The target is the thioredoxin-like protein Clot from Arabidopsis thaliana.

Target sequence: MTLKKVDANPSTLESSLQELKSDETSRSKINFILFLADNDPTTGQSWCPDCVRAEPVIYKTLEEFPEEVKLIRAYAGDRPTWRTPAHPWRVDSRFKLTGVPTLVRWDGDSVKGRLEDHQAHLPHLILPLLAPST

Starting binder: SDAELGGNPEEREAEERKIKPALRRALRAYARRYPEASREELGWVFRAMQRYGVRLMRKGRREGGRAAVEKHIRRLLRWIARY

Every structure and every shift in binding described here comes from computation, not from experiment.

## Variant 1: Y34V, R51Y, R55T

We begin with three binder mutations. Tyr34 rests on the target's Pro123, Arg51 hydrogen-bonds to the backbone of its Pro132, and Arg55 forms a salt bridge with its Glu67.

The combination is predicted to be very harmful, so we keep the starting design. The binder no longer has a reliable placement. Losing polar anchors may be why, but we cannot single out one mutation.

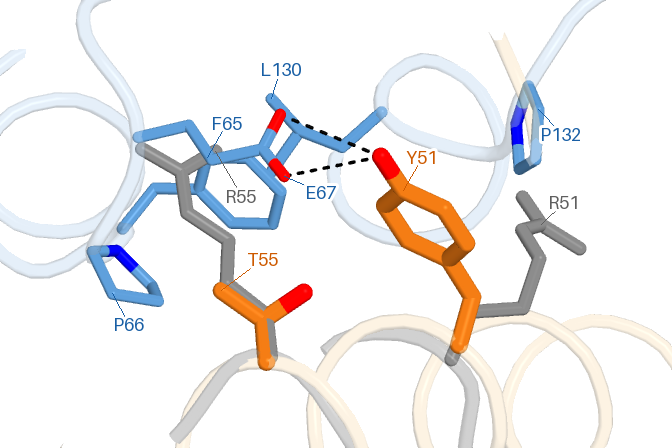
R51Y and R55T near target Glu67 and Pro132, with the old binder overlaid on the new pose, old side chains gray, new ones orange and target residues blue. These views use one predicted model apiece and draw its polar contacts as dashes; the text follows the consensus of the predictions, so the two can differ.

## Variant 2: V45H, W79S

The binder's Val45 touches target His124 and Pro128, while its Trp79 spreads across target Glu64, Phe65, Pro66, Leu127 and Leu130.

This pair is also predicted to be very harmful, and we drop it. No dependable complex emerges, plausibly because two hydrophobic contacts turn polar at once.

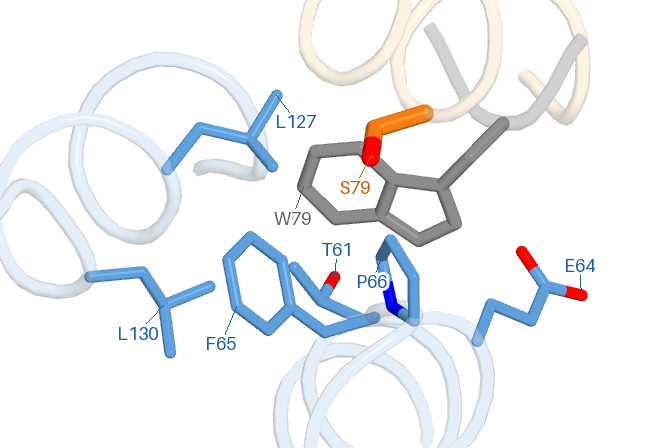
W79S, with target Glu64, Phe65, Pro66, Leu127 and Leu130.

## Variant 3: E4H

Now we move to a binder loop, where Glu4 lies against target Ser133.

Histidine is predicted to be harmless but no better, so the starting design stays. It touches the same serine, and contacts gained and lost elsewhere may cancel out.

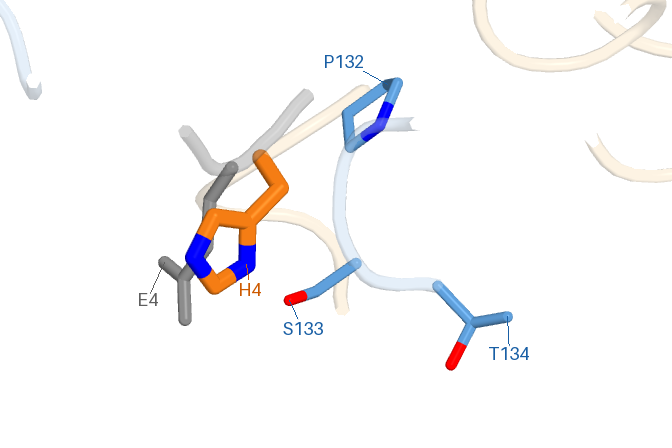
E4H beside target Pro132, Ser133 and Thr134.

## Variant 4: E4L, Y52W

Glu4, the neighbor of target Ser133, changes again, along with Tyr52 on the binder's second helix. That tyrosine touches target Phe65 and Pro132 and hydrogen-bonds to Glu67.

Together, the mutations are predicted to be helpful, giving us the best design so far. Leu4 makes no lasting contact, but Trp52 extends to target Ile30, Leu130 and Ala131 and hydrogen-bonds to the Leu130 backbone. Broader hydrophobic contact is a likely reason, although neither mutation is tested alone.

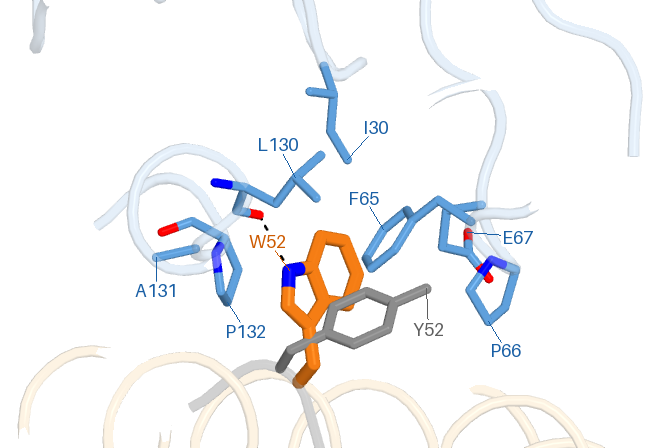
Y52W among target Ile30, Phe65, Glu67, Leu130, Ala131 and Pro132.

## Variant 5: Y30S, R75I

Binder Tyr30 lies against target His124 and Leu127, and binder Arg75 against target Pro66. Each also hydrogen-bonds to the target's backbone.

We discard this variant, which is predicted to be very harmful. Its placement is too uncertain for contacts to explain why, though serine could hardly fill the space of an aromatic ring.

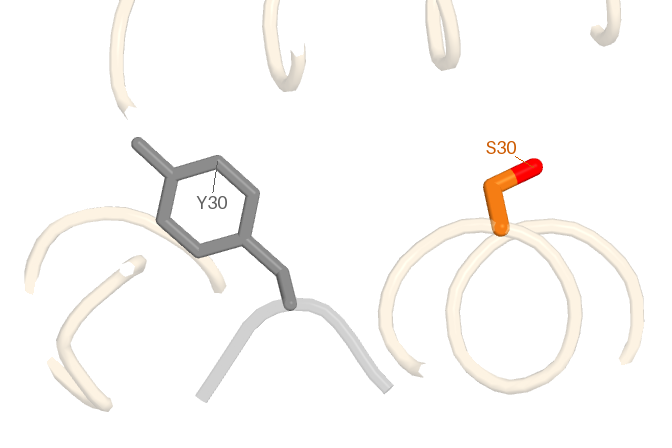
Y30S, with the old binder overlaid on the new pose and no target residue near enough to show.

## Variant 6: W44E, K59L

On the binder's second helix, Trp44 covers target Leu125 and Pro128, and Lys59 pairs with target Glu67.

Replacing both is predicted to be very harmful, so neither mutation stays. Glu44 reaches only Pro128, and Leu59 cannot form the salt bridge. The cost could come from that lost bridge, from putting charge against a nonpolar patch, or from both.

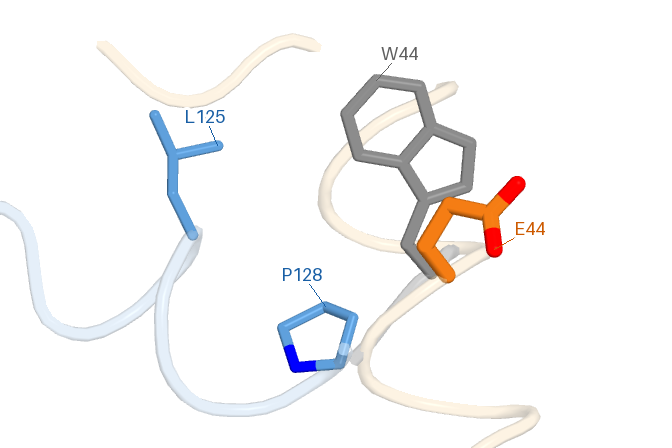
W44E next to target Leu125 and Pro128.

## Variant 7: Y30F, Y34H

We return to two binder tyrosines. Tyr30 hydrogen-bonds to the backbone of target His124, and Tyr34 leans on target Pro123.

These mutations are predicted to be helpful, and both carry forward. Phe30 still touches His124 and Leu127, His34 keeps Pro123, and binder Glu36 now meets His124. The hydrogen bond from position 30 seems dispensable, but the contacts do not clearly explain the gain.

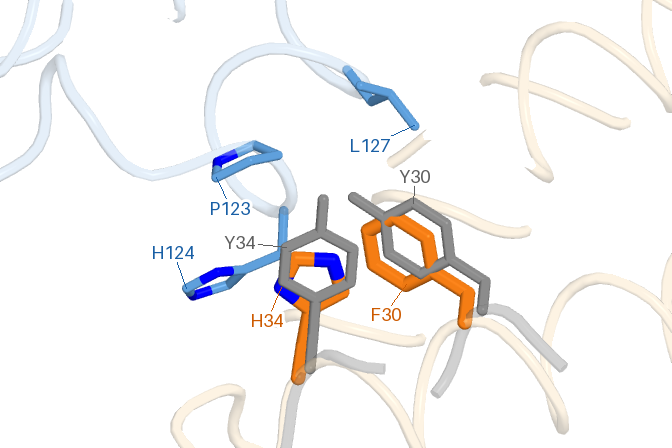
Y30F and Y34H, with target Pro123, His124 and Leu127.

## Variant 8: W52I

Binder Trp52 currently touches target Ile30, Phe65, Glu67, Ala131 and Pro132. What happens with a smaller side chain?

Isoleucine is predicted to be slightly helpful, and joins the best design so far. It nestles against target Phe65, Leu130 and Ala131, while binder Arg55 gains a salt bridge to Glu67. Perhaps a compact hydrophobic residue covers enough of the patch while leaving room for the arginine.

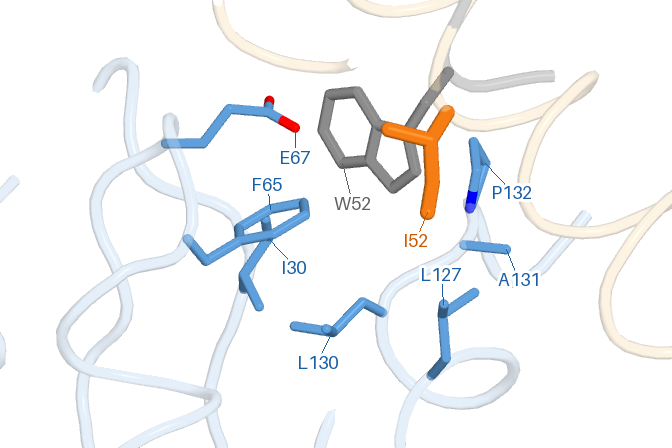
W52I amid target Phe65, Glu67, Leu130 and Ala131.

## Variant 9: R61F, R75A

Of these two binder arginines, Arg61 has no consistent target partner, and Arg75 touches target Pro66.

The swap is predicted to be harmless, with no advantage, so we do not adopt it. Phe61 stays off the target and Ala75 only grazes Pro66, suggesting that neither arginine is essential.

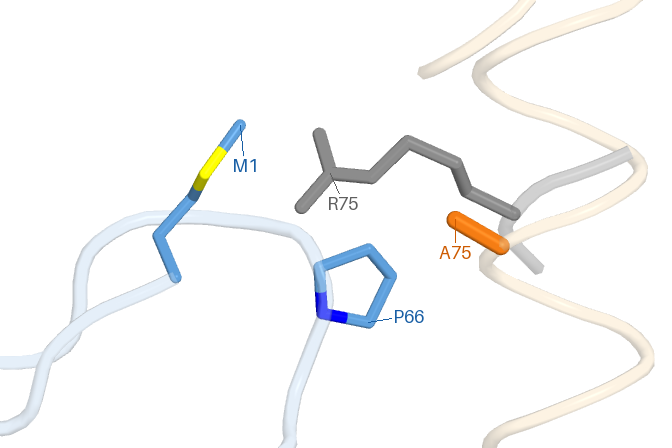
R75A near target Met1 and Pro66.

## Variant 10: F30Y, I52W

Here we restore two earlier binder residues. Phe30 currently touches target His124, and Ile52 touches target Phe65, Leu130 and Ala131.

Going back is predicted to be harmful, so Phe30 and Ile52 remain. Both restored residues recover their hydrogen bonds to the target's backbone, but binder Arg55 loses its bridge to Glu67. That loss may outweigh the extra contacts.

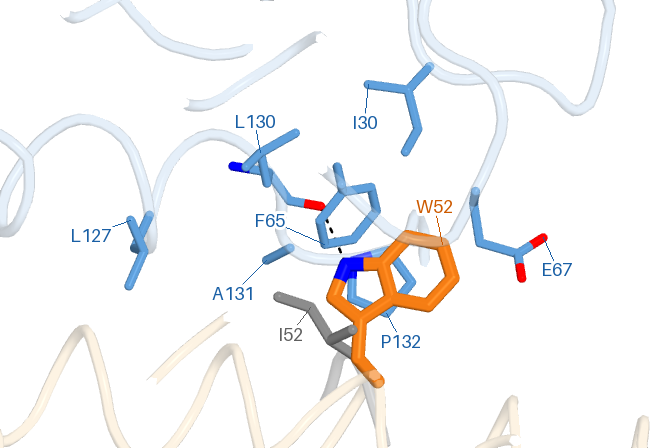
I52W, with target Ile30, Phe65, Glu67 and Leu130.

## Variant 11: A37L

Ala37 sits in a binder loop, against target His124.

Leucine here is predicted to be harmful, and we keep alanine. Leu37 still touches His124, but binder Glu41 loses its hydrogen bond to that histidine, and binder His34 and Glu36 lose contacts too. The larger side chain probably crowds its neighbors.

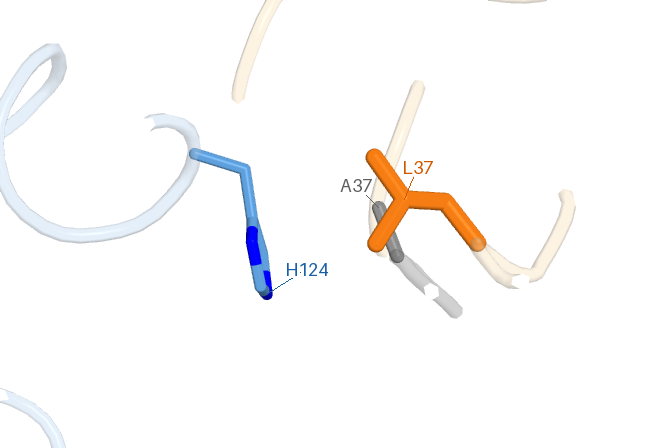
A37L beside target His124.

## Variant 12: R61F, R75A, Y83L

We repeat the two arginine mutations and add one at the binder's end. There, Tyr83 touches target Leu127 and hydrogen-bonds to Thr61 and the Pro123 backbone.

The trio is predicted to be helpful, making this the best design so far. Leu83 keeps contact with target Thr61 and Leu127, binder Trp79 gains contact with Thr61, and the backbone of binder Arg82 hydrogen-bonds to target Lys60. Since the arginine mutations alone make little difference, Y83L probably supplies the gain, perhaps by letting the third helix settle more snugly.

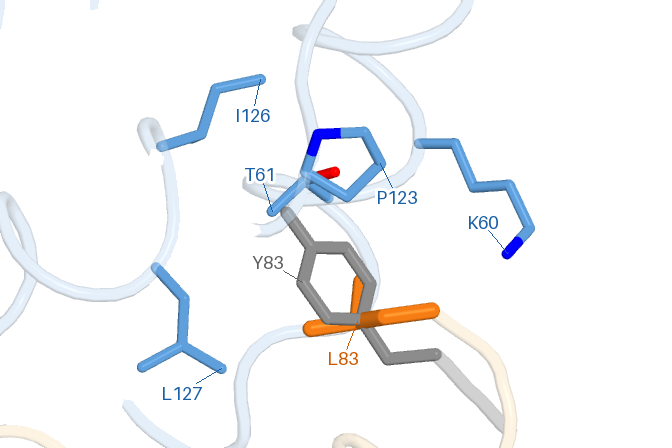
Y83L among target Lys60, Thr61, Pro123 and Leu127.

## Variant 13: I73L, W79M

On the binder's third helix, Ile73 has no regular target contact, whereas Trp79 spans the target from Thr61 and Pro66 to Leu130.

This variant is predicted to be harmless, and the best design so far stands. Leu73 stays clear of the target, and Met79 retains target Glu64, Phe65 and Leu127. A flexible hydrophobic chain can apparently do much of the ring's job.

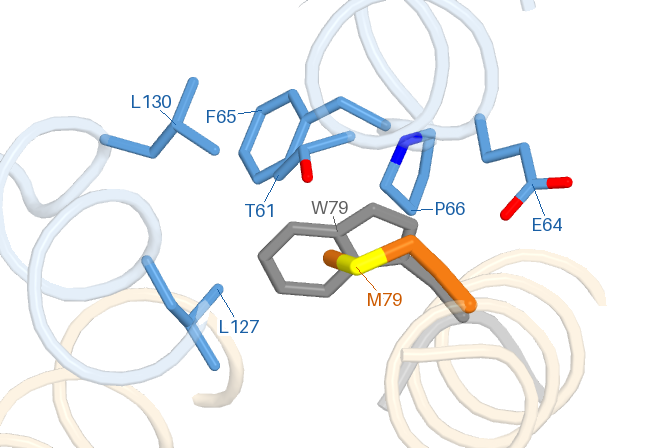
W79M, with target Thr61, Glu64, Phe65 and Leu127.

## Variant 14: H34W, E36V, R55M

Binder His34 and Glu36 touch target Pro123 and His124, respectively. Binder Arg55 pairs with target Glu67 but also sits near the target's positive Arg105.

Changing all three is predicted to be harmless, though not enough of a gain to keep. Trp34 retains Pro123, Val36 scarcely reaches His124, and Met55 lies on target Phe65 and Pro132. Binder Lys59 now bridges to Glu67, which may compensate for the missing arginine.

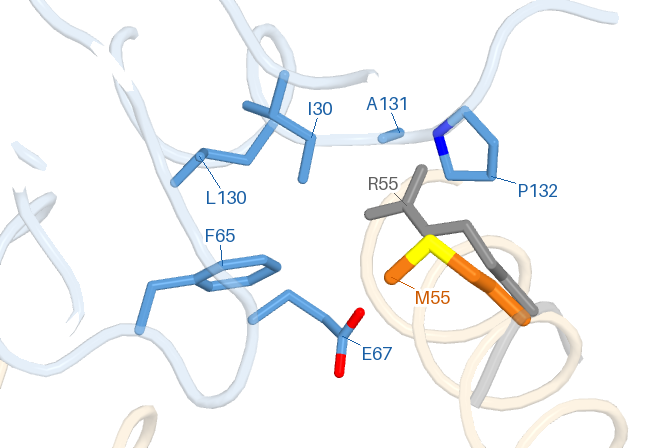
R55M near target Phe65, Glu67 and Pro132.

## Variant 15: F30Q, R55H

Binder Phe30 rests on target His124, and binder Arg55 contacts target Glu67 and Pro132.

The pair is predicted to be harmful, and we set it aside. Gln30 leaves His124 and only brushes target Leu127. His55 hydrogen-bonds to Glu67, and binder Lys59 again supplies a salt bridge. That makes the lost ring at position 30 the likelier cause, although it is not isolated.

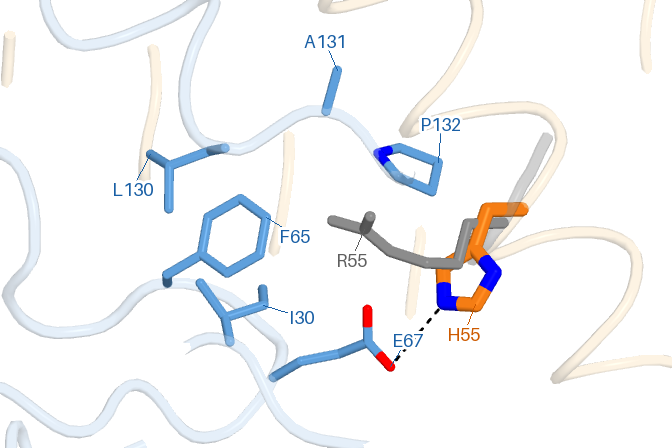
R55H, with target Phe65, Glu67 and Pro132.

## The overall best and what the target wants

Variant 12 is the overall best, predicted to bind far better than the start. It carries E4L, Y30F, Y34H, Y52I, R61F, R75A and Y83L.

Final binder: SDALLGGNPEEREAEERKIKPALRRALRAFARRHPEASREELGWVFRAMQRIGVRLMRKGFREGGRAAVEKHIRALLRWIARL

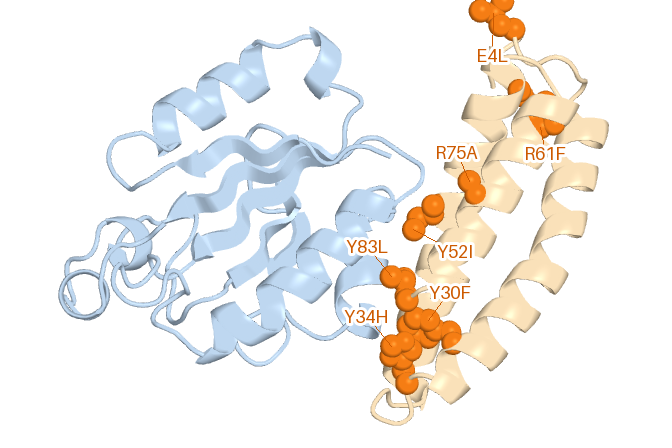
The final complex, with the target pale blue, the binder pale orange and side chains that differ from the start as orange spheres.

So what should we take away? The predictions favor hydrophobic cover over the target's Phe65 and its stretch from Leu125 to Ala131. On the binder, that means isoleucine at 52, narrowly ahead of tryptophan, with tryptophan or methionine at 79 and leucine at 83. Binder Trp44, Val45, Ala48 and Met49 complete this face.

Around target His124, they favor a binder with phenylalanine at 30, a small residue at 37, and Glu41 free to hydrogen-bond. Target Glu67 seems to want a positive partner, either Arg55 or Lys59 of the binder.

The predictions argue against bulk at binder position 37. They also caution against replacing the hydrophobic side chains at 30, 44, 45 and 79 with polar ones, though that evidence comes only from combined mutations.